# Mutations in a minibinder against a Negativicutes acyl-CoA thioesterase

The target was an acyl-CoA thioesterase from Negativicutes.

Target sequence: MEKETIIENLRALYHTNPFVRLLDIFIDDAGPGIAKSHMVVRPELVNMAGYLHGGALETLVDNLCGVAGRTLGKDVVTQNISLSYIKNIKEGDTAHAEVHVLHSGSHTLVMKFDAVSDSGALLCEGTATMFVMRTDENFTNIWDEGSSSIG

Starting binder sequence: SLFKLMLSMLSALRRVPEEPAVEAAEKALKANGLDASPEVMERFREVHRHYSATGDMTELRAFVREAVQ

The predicted pose of the binder on its target:
């Protein structure tokens, strides 16, 4: 299965989430245990000081943790997110988030994440623990299928 | 396999309201180069309505099998 085809299907799935649509979160890349997304800082997403709302940035990362879990065939819910806010950005800039699964167990996934601005400034970093609600065996090995289709 | 990817994606839509689910299924079918004509999408709508209500995947599996032929 081509990587880009899998990513397009993930985009279609997560676009059903009204909160993802409200924040205009876009999946840039995905692979087994890794996912990347971005979110443009629109005027609706800033706090009273004109900086990206901490809650919006947290949502970008939280949604991406769910995506990263699904890349391993795991339907997850968030148990814990520990996030440190470092630098912030204003309207017009973009937050680029990346999540890596560090541990994939039967019941628990442990992830690390960060987000950077267009200029590479570190916006946040942290870890998340996700609880596995269900394993989707149809997705679990999808990345290995067709990857060697042509030698 | 294409069958497994499509079944995975469409089964994840069980709790999604009907209109967003149909829209997502249409996008997924198109992304995989599969028929997403109005007739196919109306069939999916009926299948999703039953699957959403019951959790029974029989009709959904049949839909996916036919779609990927």

All structures and effects on binding reported here were computational predictions of the interface, not measurements.

Step 1. The binder mutations Ser8Arg and Ala24Lys were predicted to weaken the interaction greatly relative to the starting design. Ser8, in helix 1, had hydrogen-bonded to target Asp136 and packed against target Phe139, while Ala24, in helix 2, had only grazed target Ala12 and Thr16. The variant could not be placed reliably on the target. Either long, charged side chain may have been too large for its site.

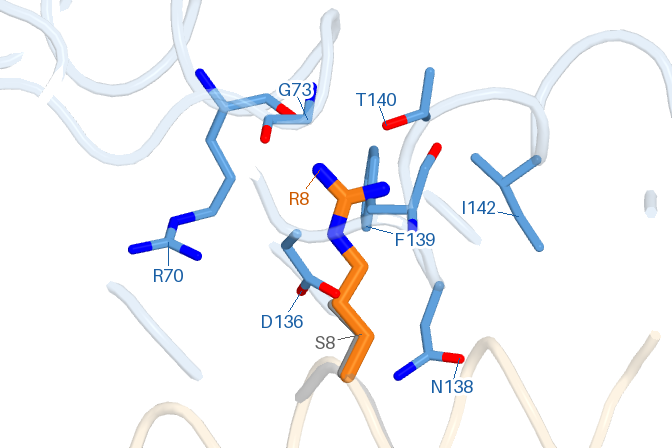
Ser8Arg, overlaid on the earlier pose near target Asp136, Asn138 and Phe139, with the old side chain in gray, the new one in orange and target residues in blue. These views use one predicted model apiece and draw its polar contacts as dashes; the text follows the consensus of the predictions, so the two can differ.

Step 2. With Leu7Ser and Val16Thr, predicted affinity was severely compromised. Binder Leu7, in helix 1, had scarcely reached target Asn138, whereas the loop residue Val16 had rested against target Thr16. No dependable binding mode emerged. Both mutations made a hydrophobic position polar, but their effects could not be separated.

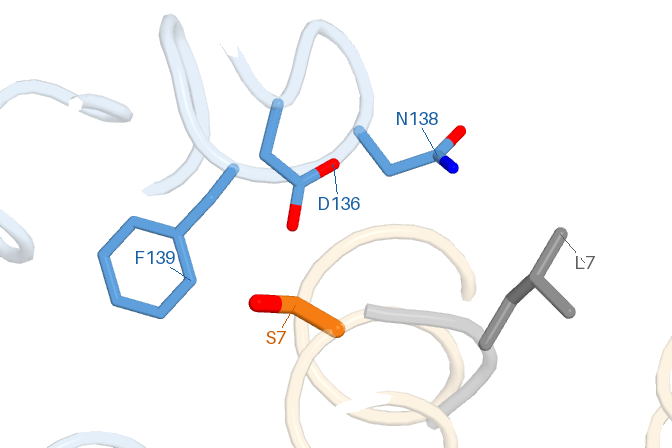
Leu7Ser, overlaid on the earlier pose near target Asp136, Asn138 and Phe139.

Step 3. For Lys27Arg and Ala28Gly, both in helix 2, the prediction was better binding, and the variant became the running best. Lys27 had only brushed target Ala12 and His15, but Arg27 formed a salt bridge with target Glu8 and packed against target Arg11 and Ala12. Binder Ala31 also gained contact with Glu8. Gly28, like the alanine before it, lay at the margin of target Asn9 and Ala12. The new charge pair was a plausible source of the gain, although neither mutation was tested alone.

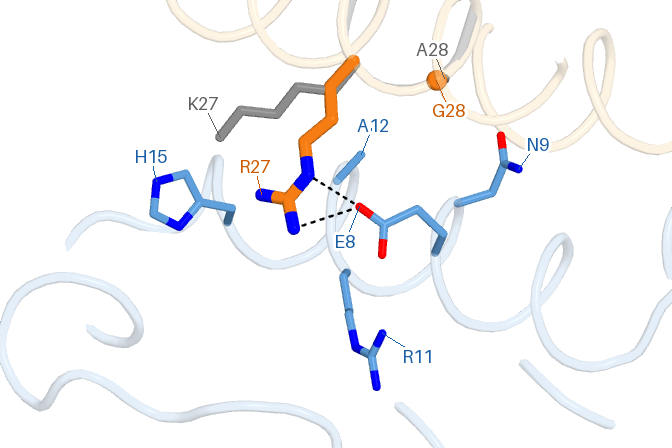
Lys27Arg and Ala28Gly beside target Glu8, Asn9, Arg11, Ala12 and His15.

Step 4. Following Ala12Glu, the binder was expected to bind much more weakly than the running best. Binder Ala12, in helix 1, had packed against target Leu13, and with glutamate the placement of the binder became uncertain. A larger, charged side chain probably suited this close hydrophobic contact poorly.

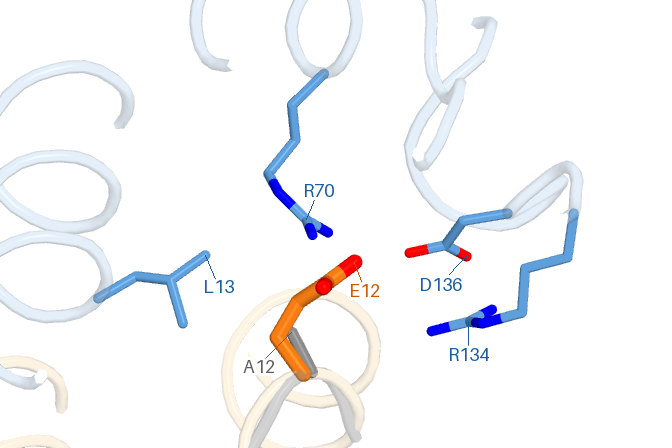
Ala12Glu, overlaid on the earlier pose near target Leu13, Arg70, Arg134 and Asp136.

Step 5. Met6Ile and Ser8Leu, both in helix 1, greatly weakened the modelled interaction and left no credible complex. Binder Met6 had made only slight contact with target Asn9. Leucine at position 8 could not supply the serine's hydrogen bond to target Asp136. Together with step 1, this suggested a need for a small polar residue there, though both steps included a second mutation.

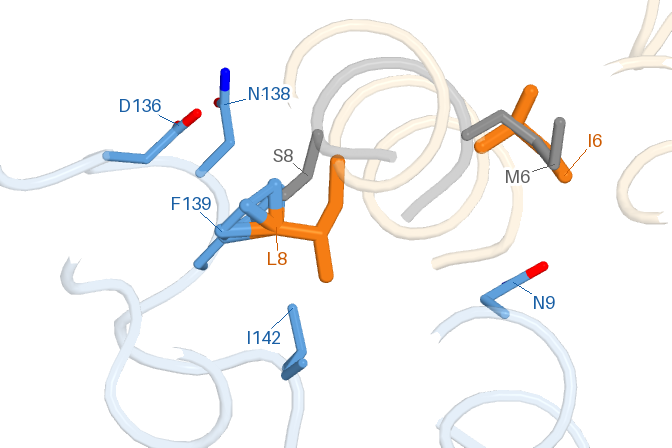
Ser8Leu and Met6Ile near target Asn9, Asp136, Asn138 and Phe139.

Step 6. With Val16Leu, predicted affinity fell sharply. The loop valine had packed against target Thr16, and the leucine variant had no well-defined position on the target. Because leucine is also hydrophobic, the result pointed to a requirement for valine's size or shape. Threonine, tried in step 2, had a similar shape but added polarity.

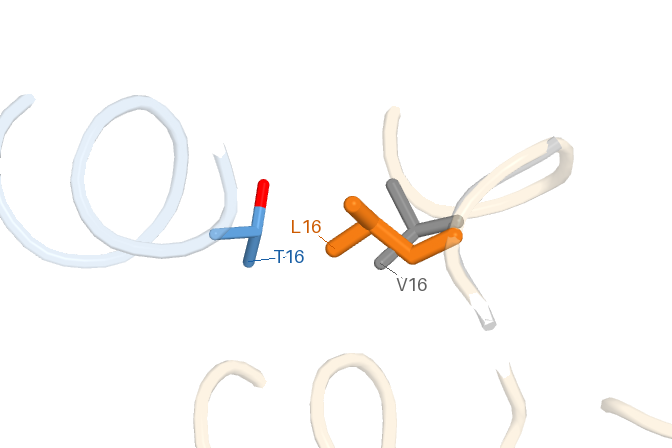
Val16Leu, overlaid on the earlier pose beside target Thr16.

Step 7. For Leu2Phe and Arg27Gln, the prediction was essentially no change, and the running best was retained. Phe2, in helix 1, packed against target Met1 as leucine had. Gln27 lost the salt bridge to target Glu8 and kept only a faint contact with target Ala12. Meanwhile, binder Leu5 gained packing against target Thr5, and binder Met9 against target Leu13. These gains may have offset the loss, or the salt bridge may have mattered less than step 3 suggested.

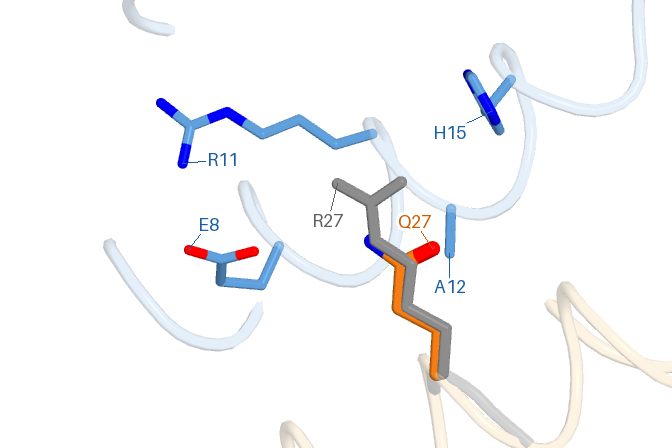
Arg27Gln near target Glu8, Arg11, Ala12 and His15.

Step 8. Following Ala12Ser and Ala24Ser, the binder was predicted to bind far more weakly. The alanines had faced target Leu13 and target Ala12 and Thr16, respectively, and the variant yielded no reliable complex. Serine adds little bulk, so its polarity or lower helix propensity was a likelier cause than crowding.

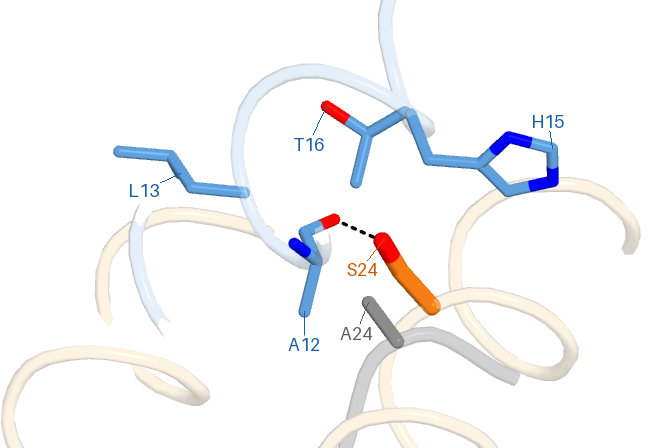
Ala24Ser near target Ala12, Leu13, His15 and Thr16.

Step 9. Leu5Tyr and Ala24Met were predicted to weaken the interaction substantially. Binder Leu5, in helix 1, had packed against target Met1, Asn9 and Ile142, while Ala24 had lightly touched the target. The variant's binding mode was unresolved. A tyrosine hydroxyl in a largely hydrophobic site, or excess bulk at position 24, could have been responsible.

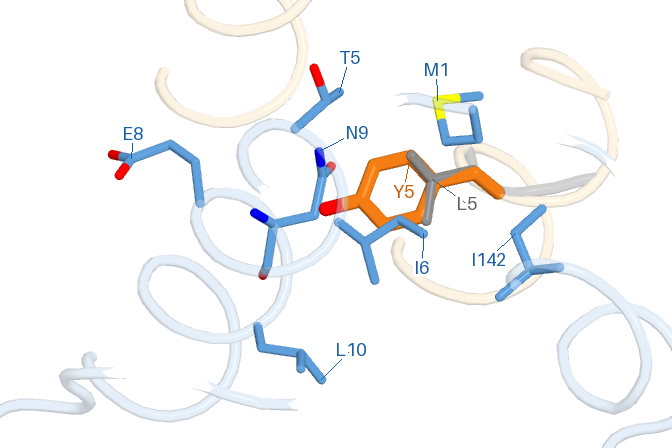
Leu5Tyr, overlaid on the earlier pose near target Met1, Ile6, Asn9 and Ile142.

Step 10. With Leu5Phe and Met57Glu, predicted affinity improved, and both mutations entered the running best. Phe5 kept the leucine's contacts and also reached target Ile6 and Phe139. Binder Ala24 gained packing against target Ala12, while binder Leu2 lost its contact with target Met1. Position 57, in helix 4, had no persistent target contact before or after. Fuller occupation of the hydrophobic site by the ring was the likelier explanation, although an indirect contribution from Glu57 was not excluded.

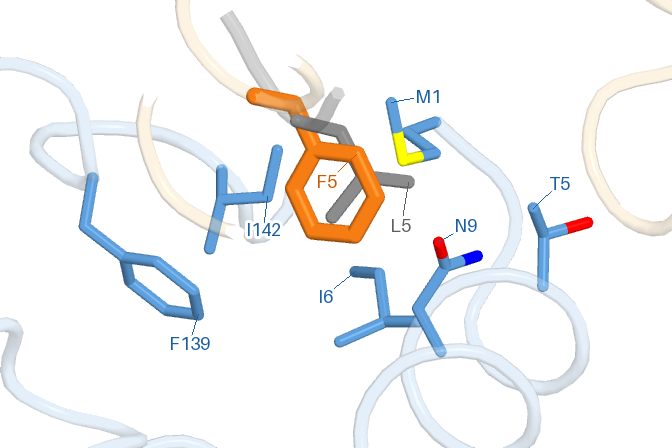
Leu5Phe among target Met1, Ile6, Asn9, Phe139 and Ile142.

Step 11. For Gly28Met, the prediction was much better binding, and the mutation was carried forward. Glycine had hardly touched target Asn9 and Ala12, whereas methionine packed against both and extended to target Leu13. The gain came despite binder Ala24 losing its packing against target Ala12. The flexible, hydrophobic side chain probably filled space left empty by glycine, and may also have steadied helix 2.

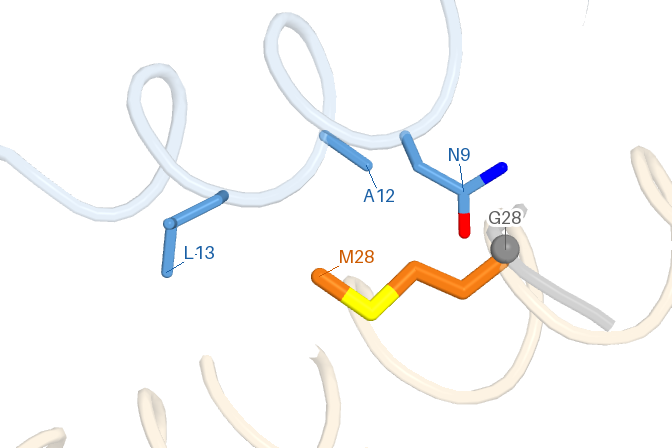
Gly28Met beside target Asn9, Ala12 and Leu13.

Step 12. Following Ala12Gly and Arg27Gln, the binder was expected to bind more weakly than the running best. Gly12 only skimmed target Leu13 and Arg70, giving up the alanine's packing, and Gln27 again lacked the salt bridge to target Glu8. A new backbone hydrogen bond between binder Ser8 and target Arg70 did not compensate. Since Arg27Gln had been tolerated in step 7, the missing methyl group at position 12 was the stronger suspect.

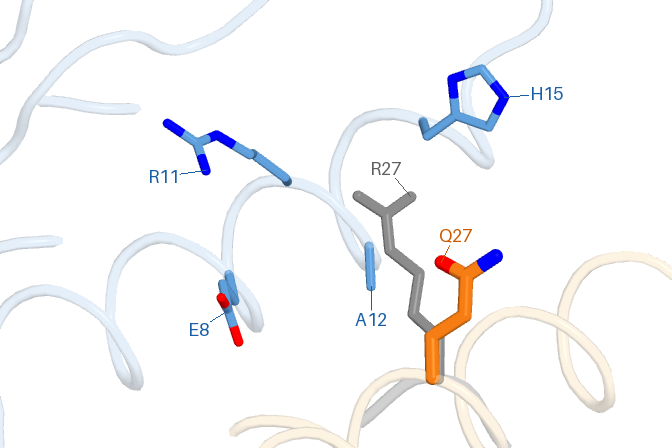
Arg27Gln near target Glu8, Arg11, Ala12 and His15.

Step 13. Ser11Ile and Ala24Pro greatly weakened the modelled interaction. Binder Ser11, in helix 1, had grazed target Arg134 and Asp136, and isoleucine grazed only Arg134. Pro24 packed more closely against target Ala12 and Thr16 than alanine had, so the contacts did not explain the loss. Proline, which lacks a backbone amide hydrogen, may have strained helix 2.

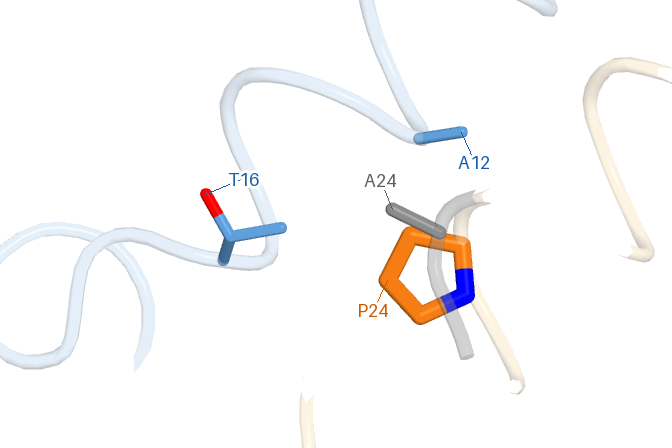
Ala24Pro beside target Ala12 and Thr16.

Step 14. With Ala12Glu and Met28Trp, predicted affinity was heavily compromised, and the binder could not be positioned with confidence. Both original residues had packed against target Leu13, with Met28 also covering target Asn9 and Ala12. Ala12Glu alone had been similarly disruptive in step 4, so tryptophan at position 28 could not be judged.

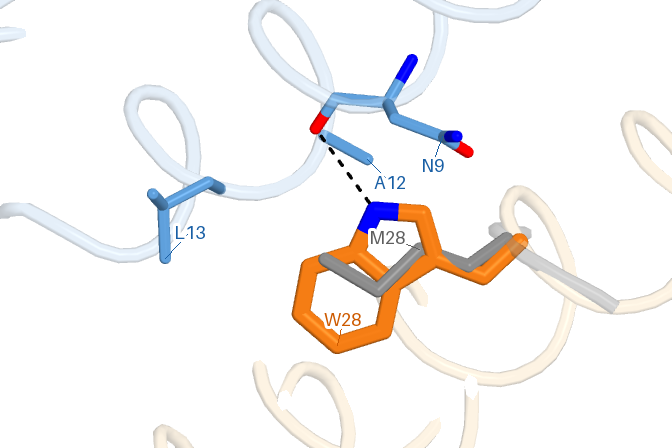
Met28Trp near target Asn9, Ala12 and Leu13.

Step 15. For Leu13Gly and Ala24Gly, the prediction was much worse binding. Binder Leu13, in helix 1, had lightly touched target Leu13 and Thr16, but glycine made no lasting contact, and Gly24 kept only a marginal one with target Ala12. The binder shifted on the target, and Arg27 lost its salt bridge to target Glu8. The glycines may have loosened the helices that presented the interface.

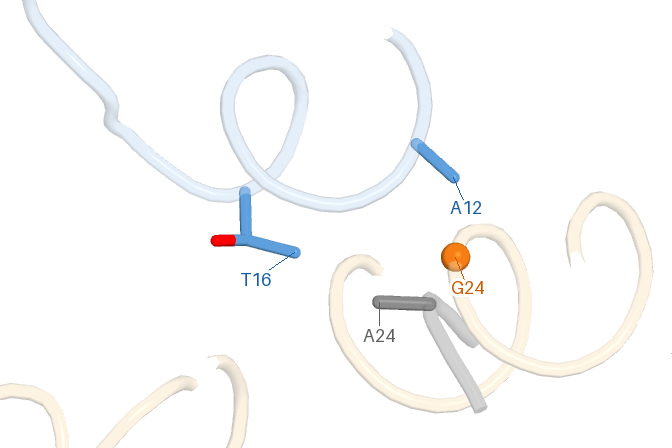
Ala24Gly near target Ala12 and Thr16.

Step 16. Following Phe5Trp and Ala31His, the binder was predicted to bind more weakly. Trp5 retained the phenylalanine's contacts, packed against target Leu10 and Phe139, and hydrogen-bonded to target Asn9. His31, in helix 2, lay against target Glu8 as alanine had. Binder Met9 and Leu13 gained packing against target Arg70 and Leu13, respectively, but the salt bridge from Arg27 to Glu8 disappeared. Histidine may have displaced it, although step 7 cautioned against blaming that loss alone.

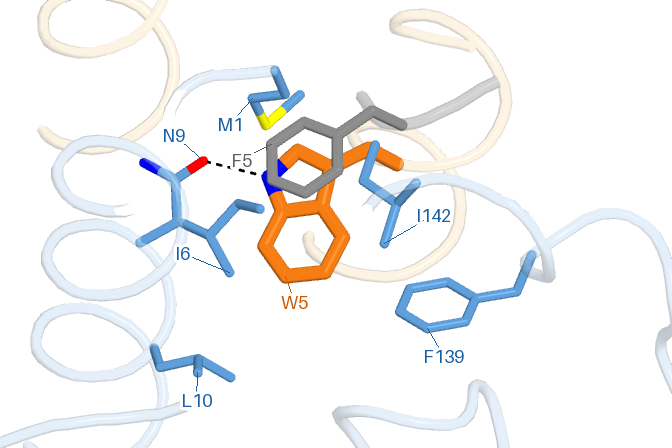
Phe5Trp among target Met1, Ile6, Asn9, Leu10, Phe139 and Ile142.

The best design overall was that of step 11, which differed from the start by Leu5Phe, Lys27Arg, Ala28Met (by way of glycine) and Met57Glu. It had a confidently modelled interface and was predicted to bind far better than the starting design.

Final binder sequence: SLFKFMLSMLSALRRVPEEPAVEAAERMLKANGLDASPEVMERFREVHRHYSATGDETELRAFVREAVQ

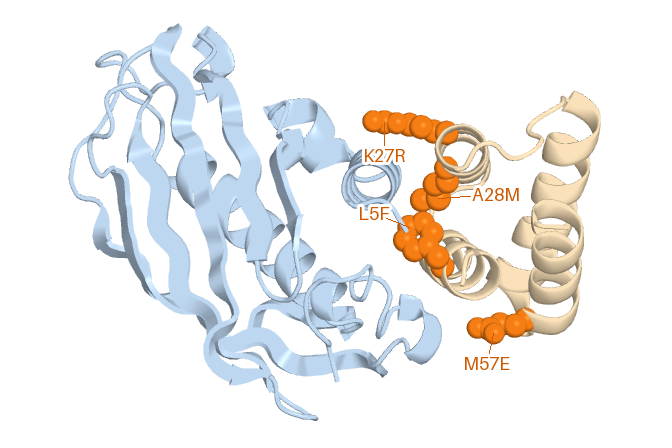
The final complex, with the target in pale blue, the binder in pale orange and side chains that differ from the start as orange spheres.

The predictions favored hydrophobic side chains of closely matched size from binder helices 1 and 2. The clearest gain came from methionine at position 28, against target Asn9, Ala12 and Leu13. Phenylalanine was favored at position 5, against target Met1, Ile6, Asn9 and Ile142, with alanine at position 12 against target Leu13 and valine at position 16 against target Thr16. Binder Lys4 and Met9, never varied, packed against target Asn138 and against target Asn9 and Phe139, respectively.

The favored polar contacts joined binder Ser8 to target Asp136, binder Asn32 to target Asn9, and binder Arg27 to target Glu8, though the last appeared dispensable in one variant. The predictions argued most directly against glutamate at position 12 and leucine at position 16. On the weaker evidence of paired mutations, they also disfavored bulky residues at position 8, serine or glycine at position 12, glycine at position 13, tyrosine or tryptophan at position 5, and every replacement tried for Ala24.